# Shaping a minibinder against an insecticidal crystal protein

Let's begin with the surface our binder covered: an exposed strand, with helices and loops beside it, on an insecticidal crystal protein from the Bacillus cereus group.

Here is the target: MFYNRVITMALPSLNAISYLEVYQLDQKYLDKVLTLSQEFQKSLNIEDFSFDFQKAIEITDYYDNTFVTNSINHTIKKEGVSVGKMIDTIYFTINNLLELSEHNNIFRSRVLNTITNAFLNLSHQEKESYFFYYQKDNNQTSYRYHIFLAIQENNENLFLKIVPISIDVTINSNIEEIRILNTHDIRDFTVNIKAINLVFYDIDNPNLLKDFNRS

And here is the 66-residue starting binder: MRISILYANGVLRVEAYDTDDDEQDEIIDILIDWFRRNAPDAGWKRVVIQFFDDDDNLIYEKTEDA

Computed backbone of the complex, before any changes:
């Protein structure tokens, strides 16, 4: 039996930033949420941080009380729009996926801030703190980041909503030019958003990933 | 409770809100255990855990190195 040593060696060399946002969680479920979010981070391809939908779905196979409620893999192209418009487009797409109630406005504001800060961190970061990025050619740069959302919902049945989200943005600029962009600057953008919306019922019972976590 | 975690440059930054004062030690223990179990594979070097009150004032901070 071979251990997958490639997975254990990959993360320090990729300079990725991952965001985890947890809302309305009873503290007794914190370890389960952290464990699950870490398992979904393992769905990232170690070479380029692309999101592997098949691995993400396989995580749910270990639980009788889970299912996928929605998934998206959307490519959005915008020409001649501001960076701010690109950020709004990503936010709107994610907000529609989340189907959140009105009382989650604070949570939605945090998601918007995360998307905004991912761009701002790229454009103003020191070299060694950057997101995963690469230059496709002299005039195009791509950057990729991931948001892992966890929300405890209280309905007729207690459940946990988990939304791993992968965002890939290509900007018609080289990396040196990006480092001086602000939200008013006009560029061409291609955005790919991959996300899975998961629900775990009866969260007092889930044997969350014991076979993949600390054992 | 509400938690936000950001990873950048080898550091996990955790912000925690809406916690009871008597639960903070248990939350810290859970976060540090999670950090230590995953840091070798993930390349995490440090975790900084900050607790905030209802007015967003910092009320406690814990730092742990890998």
């Amino acid at each position: 039996m071979f251990y997958n040593r490639v997975i254990t060696m990959a993360l320090p060399s990729l300079n990725a930033i991952s965001y985890l946002e947890v809302y309305q969680l009873d503290q007794k479920y914190l370890d389960k949420v952290l464990t699950l979010s870490q398992e979904f981070q393992k769905s990232l391809n170690i070479e380029d941080f692309s999101f592997d939908f098949q691995k993400a779905i396989e995580i749910t196979d270990y639980y009788d009380n889970t299912f996928v409620t929605n998934s998206i893999n959307h490519t959005i192209k915008k020409e001649g729009v501001s960076v701010g418009k690109m950020i709004d487009t990503i936010y709107f797409t994610i907000n529609n996926l989340l189907e959140l109630s009105e009382h989650n406005n604070i949570f939605r504001s945090r998601v918007l801030n995360t998307i905004t800060n991912a761009f701002l961190n790229l454009s103003h970061q020191e070299k060694e703190s950057y997101f995963f990025y690469y230059q496709k050619d002299n005039n195009q740069t791509s950057y990729r980041y991931h948001i892992f959302l966890a929300i405890q919902e209280n309905n007729e049945n207690l459940f946990l909503k988990i939304v791993p989200i992968s965002i890939d943005v290509t900007i018609n600029s080289n990396i040196e030019e990006i480092r001086i962009l602000n939200t008013h600057d006009i560029r061409d953008f291609t955005v790919n958003i991959k996300a899975i919306n998961l629900v775990f019922y009866d969260i007092d019972n889930p044997n969350l990933l014991k076979d993949f976590n600390r054992s | 409770m509400r938690i936000s975690i950001l990873y950048a440059n080898g550091v996990l930054r955790v912000e925690a809100y809406d916690t009871d004062d008597d639960e903070q030690d248990e939350i810290i223990d859970i976060l540090i255990d999670w950090f230590r179990r995953n840091a070798p594979d993930a390349g995490w070097k440090r975790v900084v855990i900050q607790f905030f009150d209802d007015d967003d004032n910092l009320i406690y901070e814990k730092t742990e190195d890998a």

The binder's first strand paired with the target's strand, while its first helix lay against the target helix spanning Q27 to Q38. Every structure and outcome here was computed, so treat them as plausible but untested predictions. Each mutant was made from the best design so far, the incumbent, and compared with it.

## 1. A42→I

A42, in the binder's first helix, grazed target L11. Carrying A42→I, the modelled complex appeared about as stable as the incumbent's. Isoleucine grazed target Q38 instead, and the pose and strand pairing shifted. Trading one marginal contact for another probably offered little.

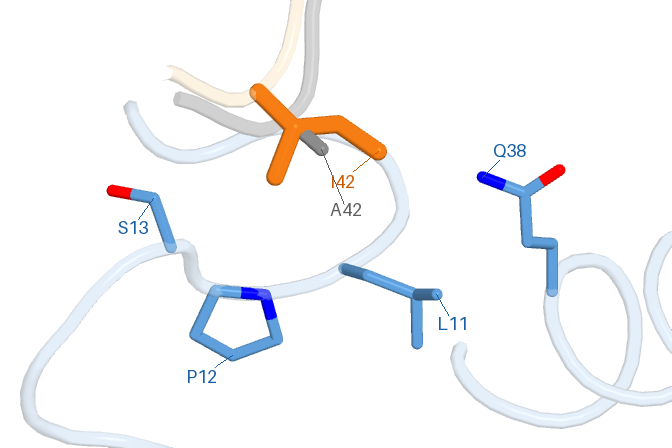
A42→I with target L11, P12, S13 and Q38; close-ups show the old side chain in gray, the new in orange and target residues in blue. Only one of the repeated predictions is pictured each time, with dashes for its possible hydrogen bonds; some don't hold up in repeat predictions, and the text doesn't count them.

## 2. M1→R

M1 opened the binder's first strand, making backbone hydrogen bonds with target Q24 and L25 and nestling against L25, Q27 and L30. When M1→R was evaluated for binding, the prediction was unfavorable. In a shifted pose, arginine formed a salt bridge with target D26 and a hydrogen bond to Q27. These apparently could not replace methionine's nonpolar packing and backbone pairing.

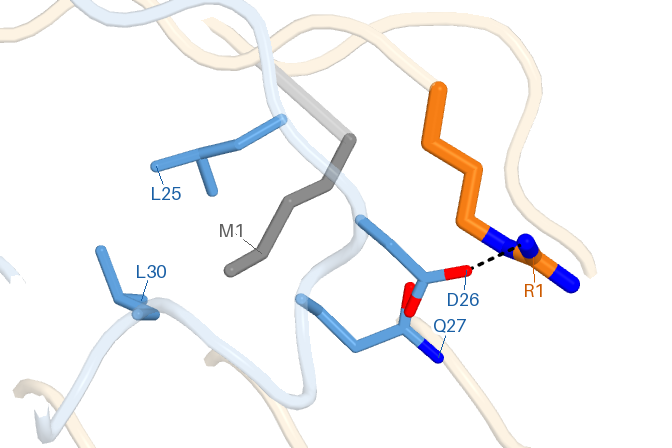
M1→R with target L25, D26, Q27 and L30.

## 3. Y7→F

Further along that strand, Y7 rested on target A16 and paired its backbone with target S18. The bottom line on Y7→F was essentially unchanged predicted binding. Phenylalanine lost the packing but kept the backbone bond, suggesting that the hydroxyl was dispensable.

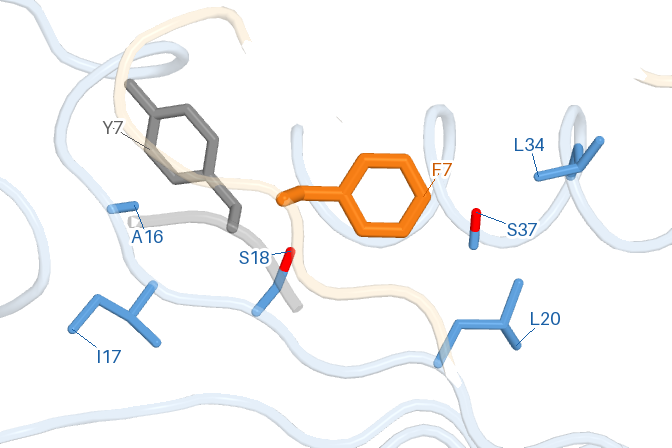
Y7→F with target A16, I17, S18 and L20.

## 4. I30→W

On the binder's helix, I30 sat against target L30 and D31. The I30→W change sharply decreased predicted affinity. No reliable pose emerged, perhaps because tryptophan was too bulky to fit between the helices.

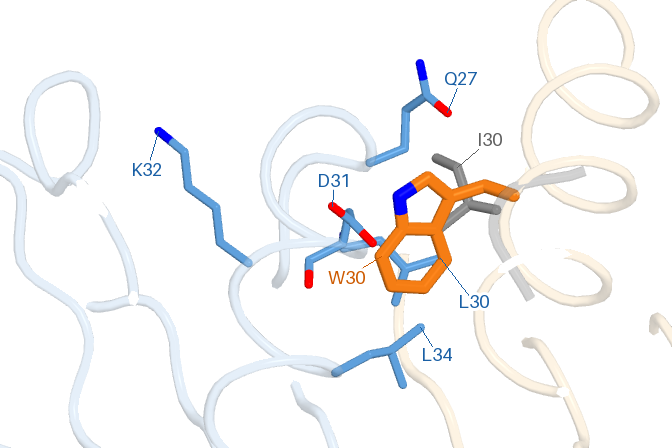
I30→W overlaid on the earlier pose, with target Q27, L30, D31 and L34.

## 5. Y17→D

Y17, on the binder's second strand, only brushed target R110. Taken alone, Y17→D was expected to bind far less tightly than the incumbent. The mutant could not be placed with confidence, which so faint a contact hardly explains. Possibly another negative charge near the binder's own E15 and D18 unsettled it.

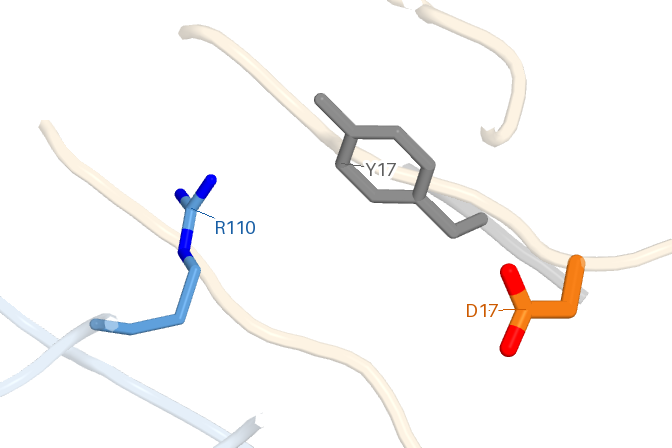
Y17→D overlaid on the earlier pose, with target R110.

## 6. P40→Y

P40, late in the binder's helix, had no lasting contact with the target. P40→Y was predicted to leave binding about the same. Tyrosine found no partner either, so this position probably lay outside the interface.

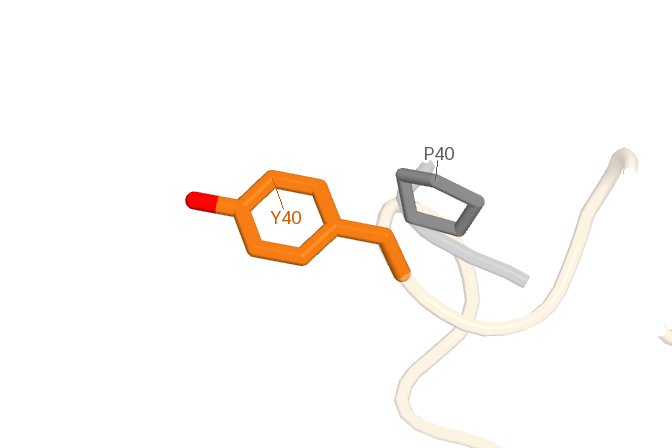
P40→Y, with no target residue close enough to draw.

## 7. A42→D

Back we went to binder A42 and its glancing contact with target L11. With A42→D, the computed complex looked roughly as stable as the incumbent's. Aspartate held no contact, and the pose moved, with gains and losses elsewhere that seemingly balanced.

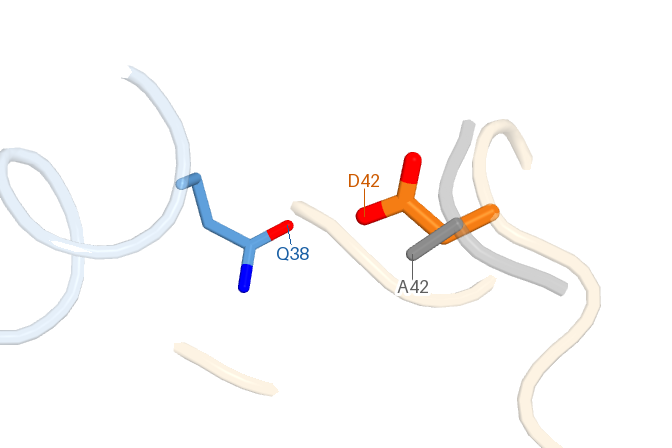
A42→D with target Q38, the old binder overlaid on the new pose.

## 8. G43→M

G43 sat in a binder loop without consistently touching the target. For G43→M, the computed call on binding was unfavorable. Methionine made no steady contact either, and packing gained elsewhere did not explain the decline. The loop may have needed glycine's backbone flexibility.

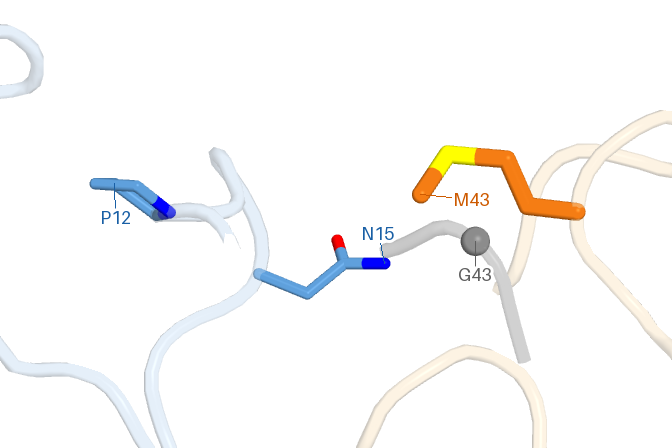
G43→M with target P12 and N15.

## 9. A8→R

A8, at the end of the binder's first strand, had no regular partner on the target. The verdict on A8→R was improved predicted binding, and this mutant became the incumbent. Arginine formed a salt bridge with target E126, so its long, positive side chain plausibly helped by reaching an acidic patch. The pose also shifted, bringing binder R2 against target Q24, I106 and R110, while some earlier backbone bonds were lost.

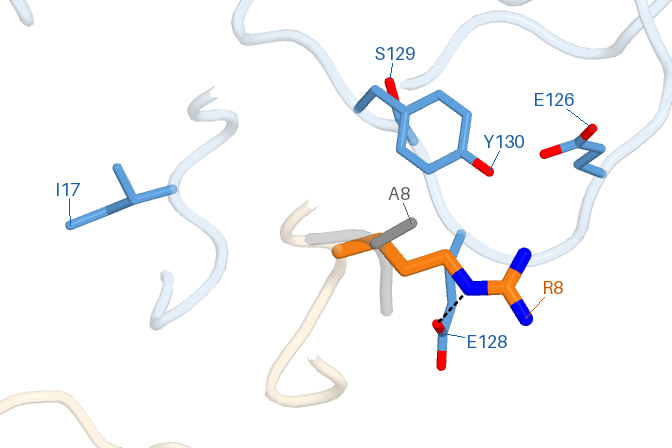
A8→R with target E126, E128, S129 and Y130.

## 10. M1→W

Binder M1 still lay against target L25, Q27 and L30, with a backbone bond to L25. The M1→W change greatly lowered modelled affinity. The binding pose became uncertain, suggesting that a broad, rigid ring could not fit where flexible methionine had.

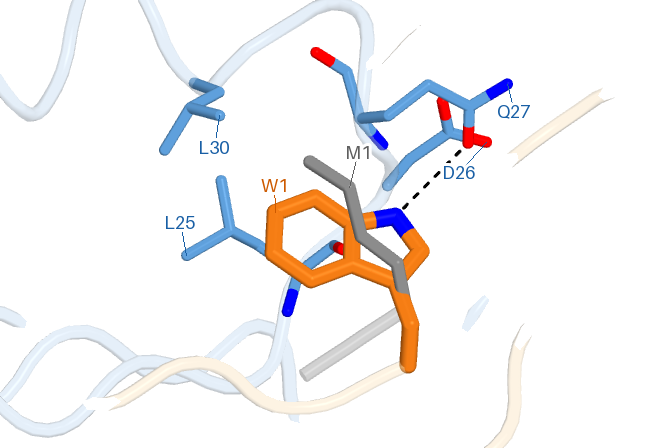
M1→W with target L25, D26, Q27 and L30.

## 11. R2→K

Next door, binder R2 leaned on target Q24, I106 and R110, despite sharing R110's positive charge. On its own, R2→K was predicted to bind less tightly than the incumbent. Lysine kept the other contacts but lost R110. Arginine's flat tip can stack against another arginine, which may account for the difference.

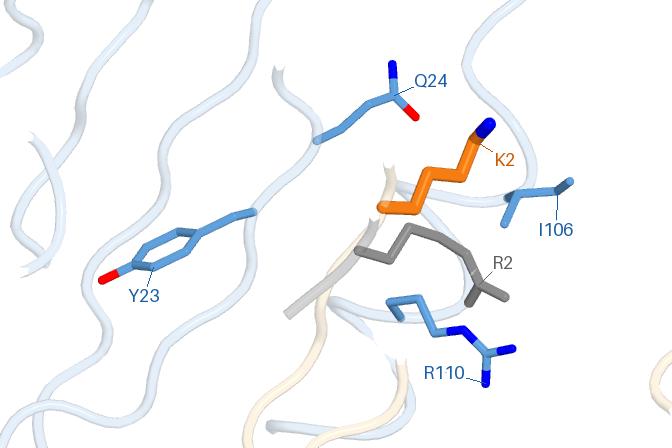
R2→K with target Y23, Q24, I106 and R110.

## 12. W34→S

W34, on the binder's helix, covered target L34 and Q38. Our calculations predicted that W34→S would weaken binding severely. They gave no dependable pose, presumably because small, polar serine could not replace the ring's packing surface.

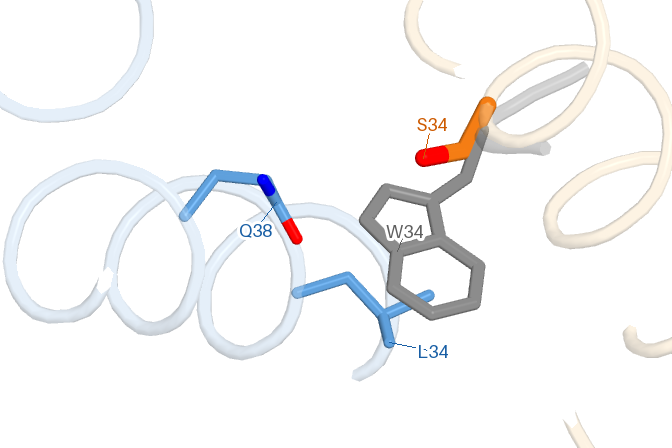
W34→S overlaid on the earlier pose, with target L34 and Q38.

## 13. N9→R

N9, in the loop after the binder's first strand, skimmed target S129. Carrying N9→R, the modelled complex appeared about as stable as the incumbent's, and the change was not kept. The new arginine made a salt bridge with target E126, perhaps adding little because binder R8 already served that patch.

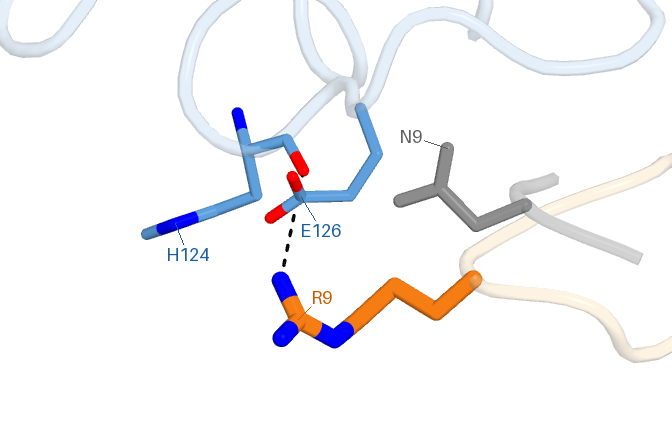
N9→R with target H124 and E126, the old binder overlaid on the new pose.

## 14. I30→E

We returned to binder I30, still against target L30 and D31. The predicted effect of I30→E on binding was strongly unfavorable. Glutamate hydrogen-bonded to target Q27 but gave up isoleucine's packing. That loss was the likely cost, possibly compounded by repulsion from target D31.

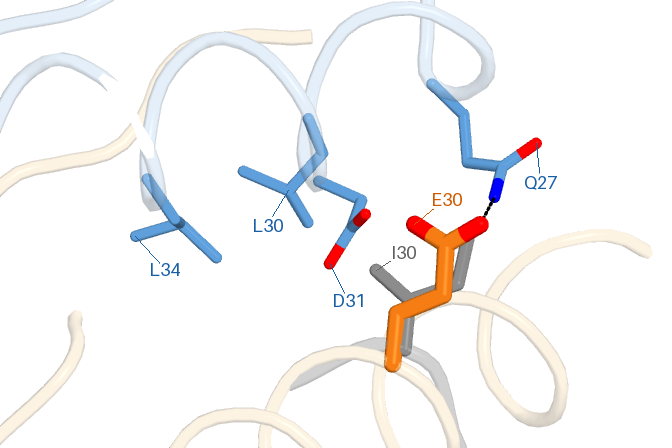
I30→E with target Q27, L30, D31 and L34.

## 15. I30→A

What about alanine in place of that same isoleucine, facing target L30 and D31? The bottom line on I30→A was much poorer predicted binding. Alanine scarcely reached target L30 and L34. Being nonpolar was apparently not enough without the size to fill the space.

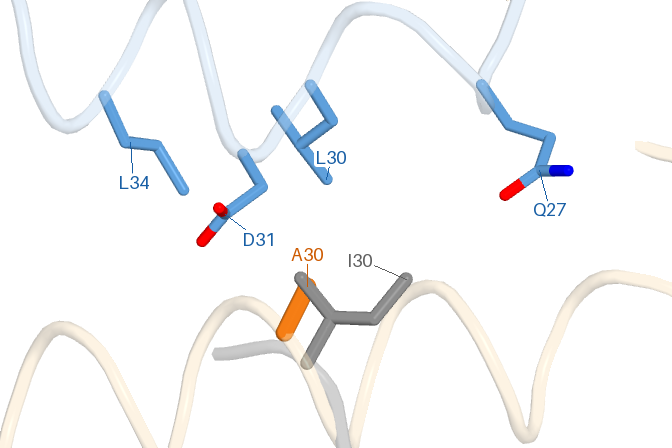
I30→A with target Q27, L30, D31 and L34.

## 16. Y17→R

By now Y17, on the binder's second strand, had no persistent target contact. The Y17→R change increased predicted affinity, giving us a new incumbent. Arginine made no lasting contact either, although binder E26 gained packing against target Q27. The contacts left the benefit largely unexplained. Since aspartate had fared badly here, positive charge may have steadied the binder's acidic neighborhood.

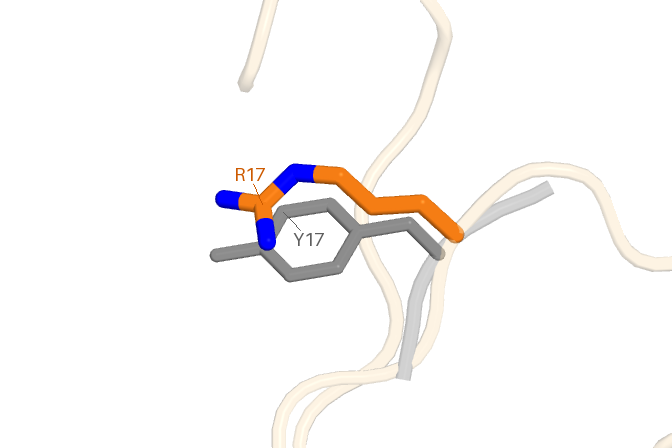
Y17→R, with no target residue close enough to draw.

## 17. I5→M

I5, midway along the binder's first strand, touched target E21 and shared a backbone hydrogen bond with it. By itself, I5→M was expected to bind far more weakly than the incumbent. Methionine kept those contacts and added target Y23 and L34. But binder Y7 lost its packing on target S18, binder W34 its hydrogen bond to target L34, and binder W44 its contact with target Q38. The longer side chain may have pushed its neighbors out of place.

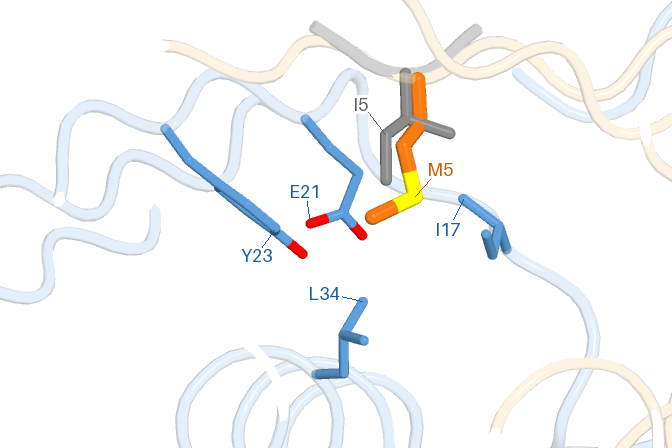
I5→M with target I17, E21, Y23 and L34.

## What this target wants from a binder

The best design carried A8→R and Y17→R, and was predicted to bind far better than the starting one.

Here is its sequence: MRISILYRNGVLRVEARDTDDDEQDEIIDILIDWFRRNAPDAGWKRVVIQFFDDDDNLIYEKTEDA

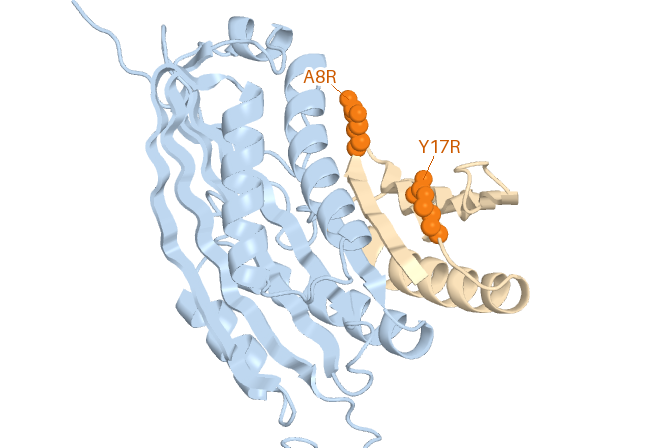
The final complex, with the target in pale blue, the binder in pale orange, and A8→R and Y17→R as orange spheres.

So what should you take home? The predictions favored a paired strand beside a closely fitted helix. Along the binder's strand, they preferred flexible, nonpolar M1 against target L25, Q27 and L30, arginine over lysine at position 2, and branched I5 beside target E21. Positive R8 reached the target's acidic patch, bridging to E126 at first and to E128 in the confidently modelled final complex.

On the binder's helix, they favored medium-sized, nonpolar I30 against target L30 and D31, and broad, aromatic W34 over target L34 and Q38. Away from direct contact, they preferred arginine at binder position 17 and glycine at 43, while positions 7, 9, 40 and 42 tolerated what was tried.

They argued against arginine or tryptophan at binder position 1, methionine at 5, aspartate at 17, serine at 34, and a bulky, tiny or acidic side chain at 30. Above all, they favored keeping the existing packing intact over adding contacts at its expense.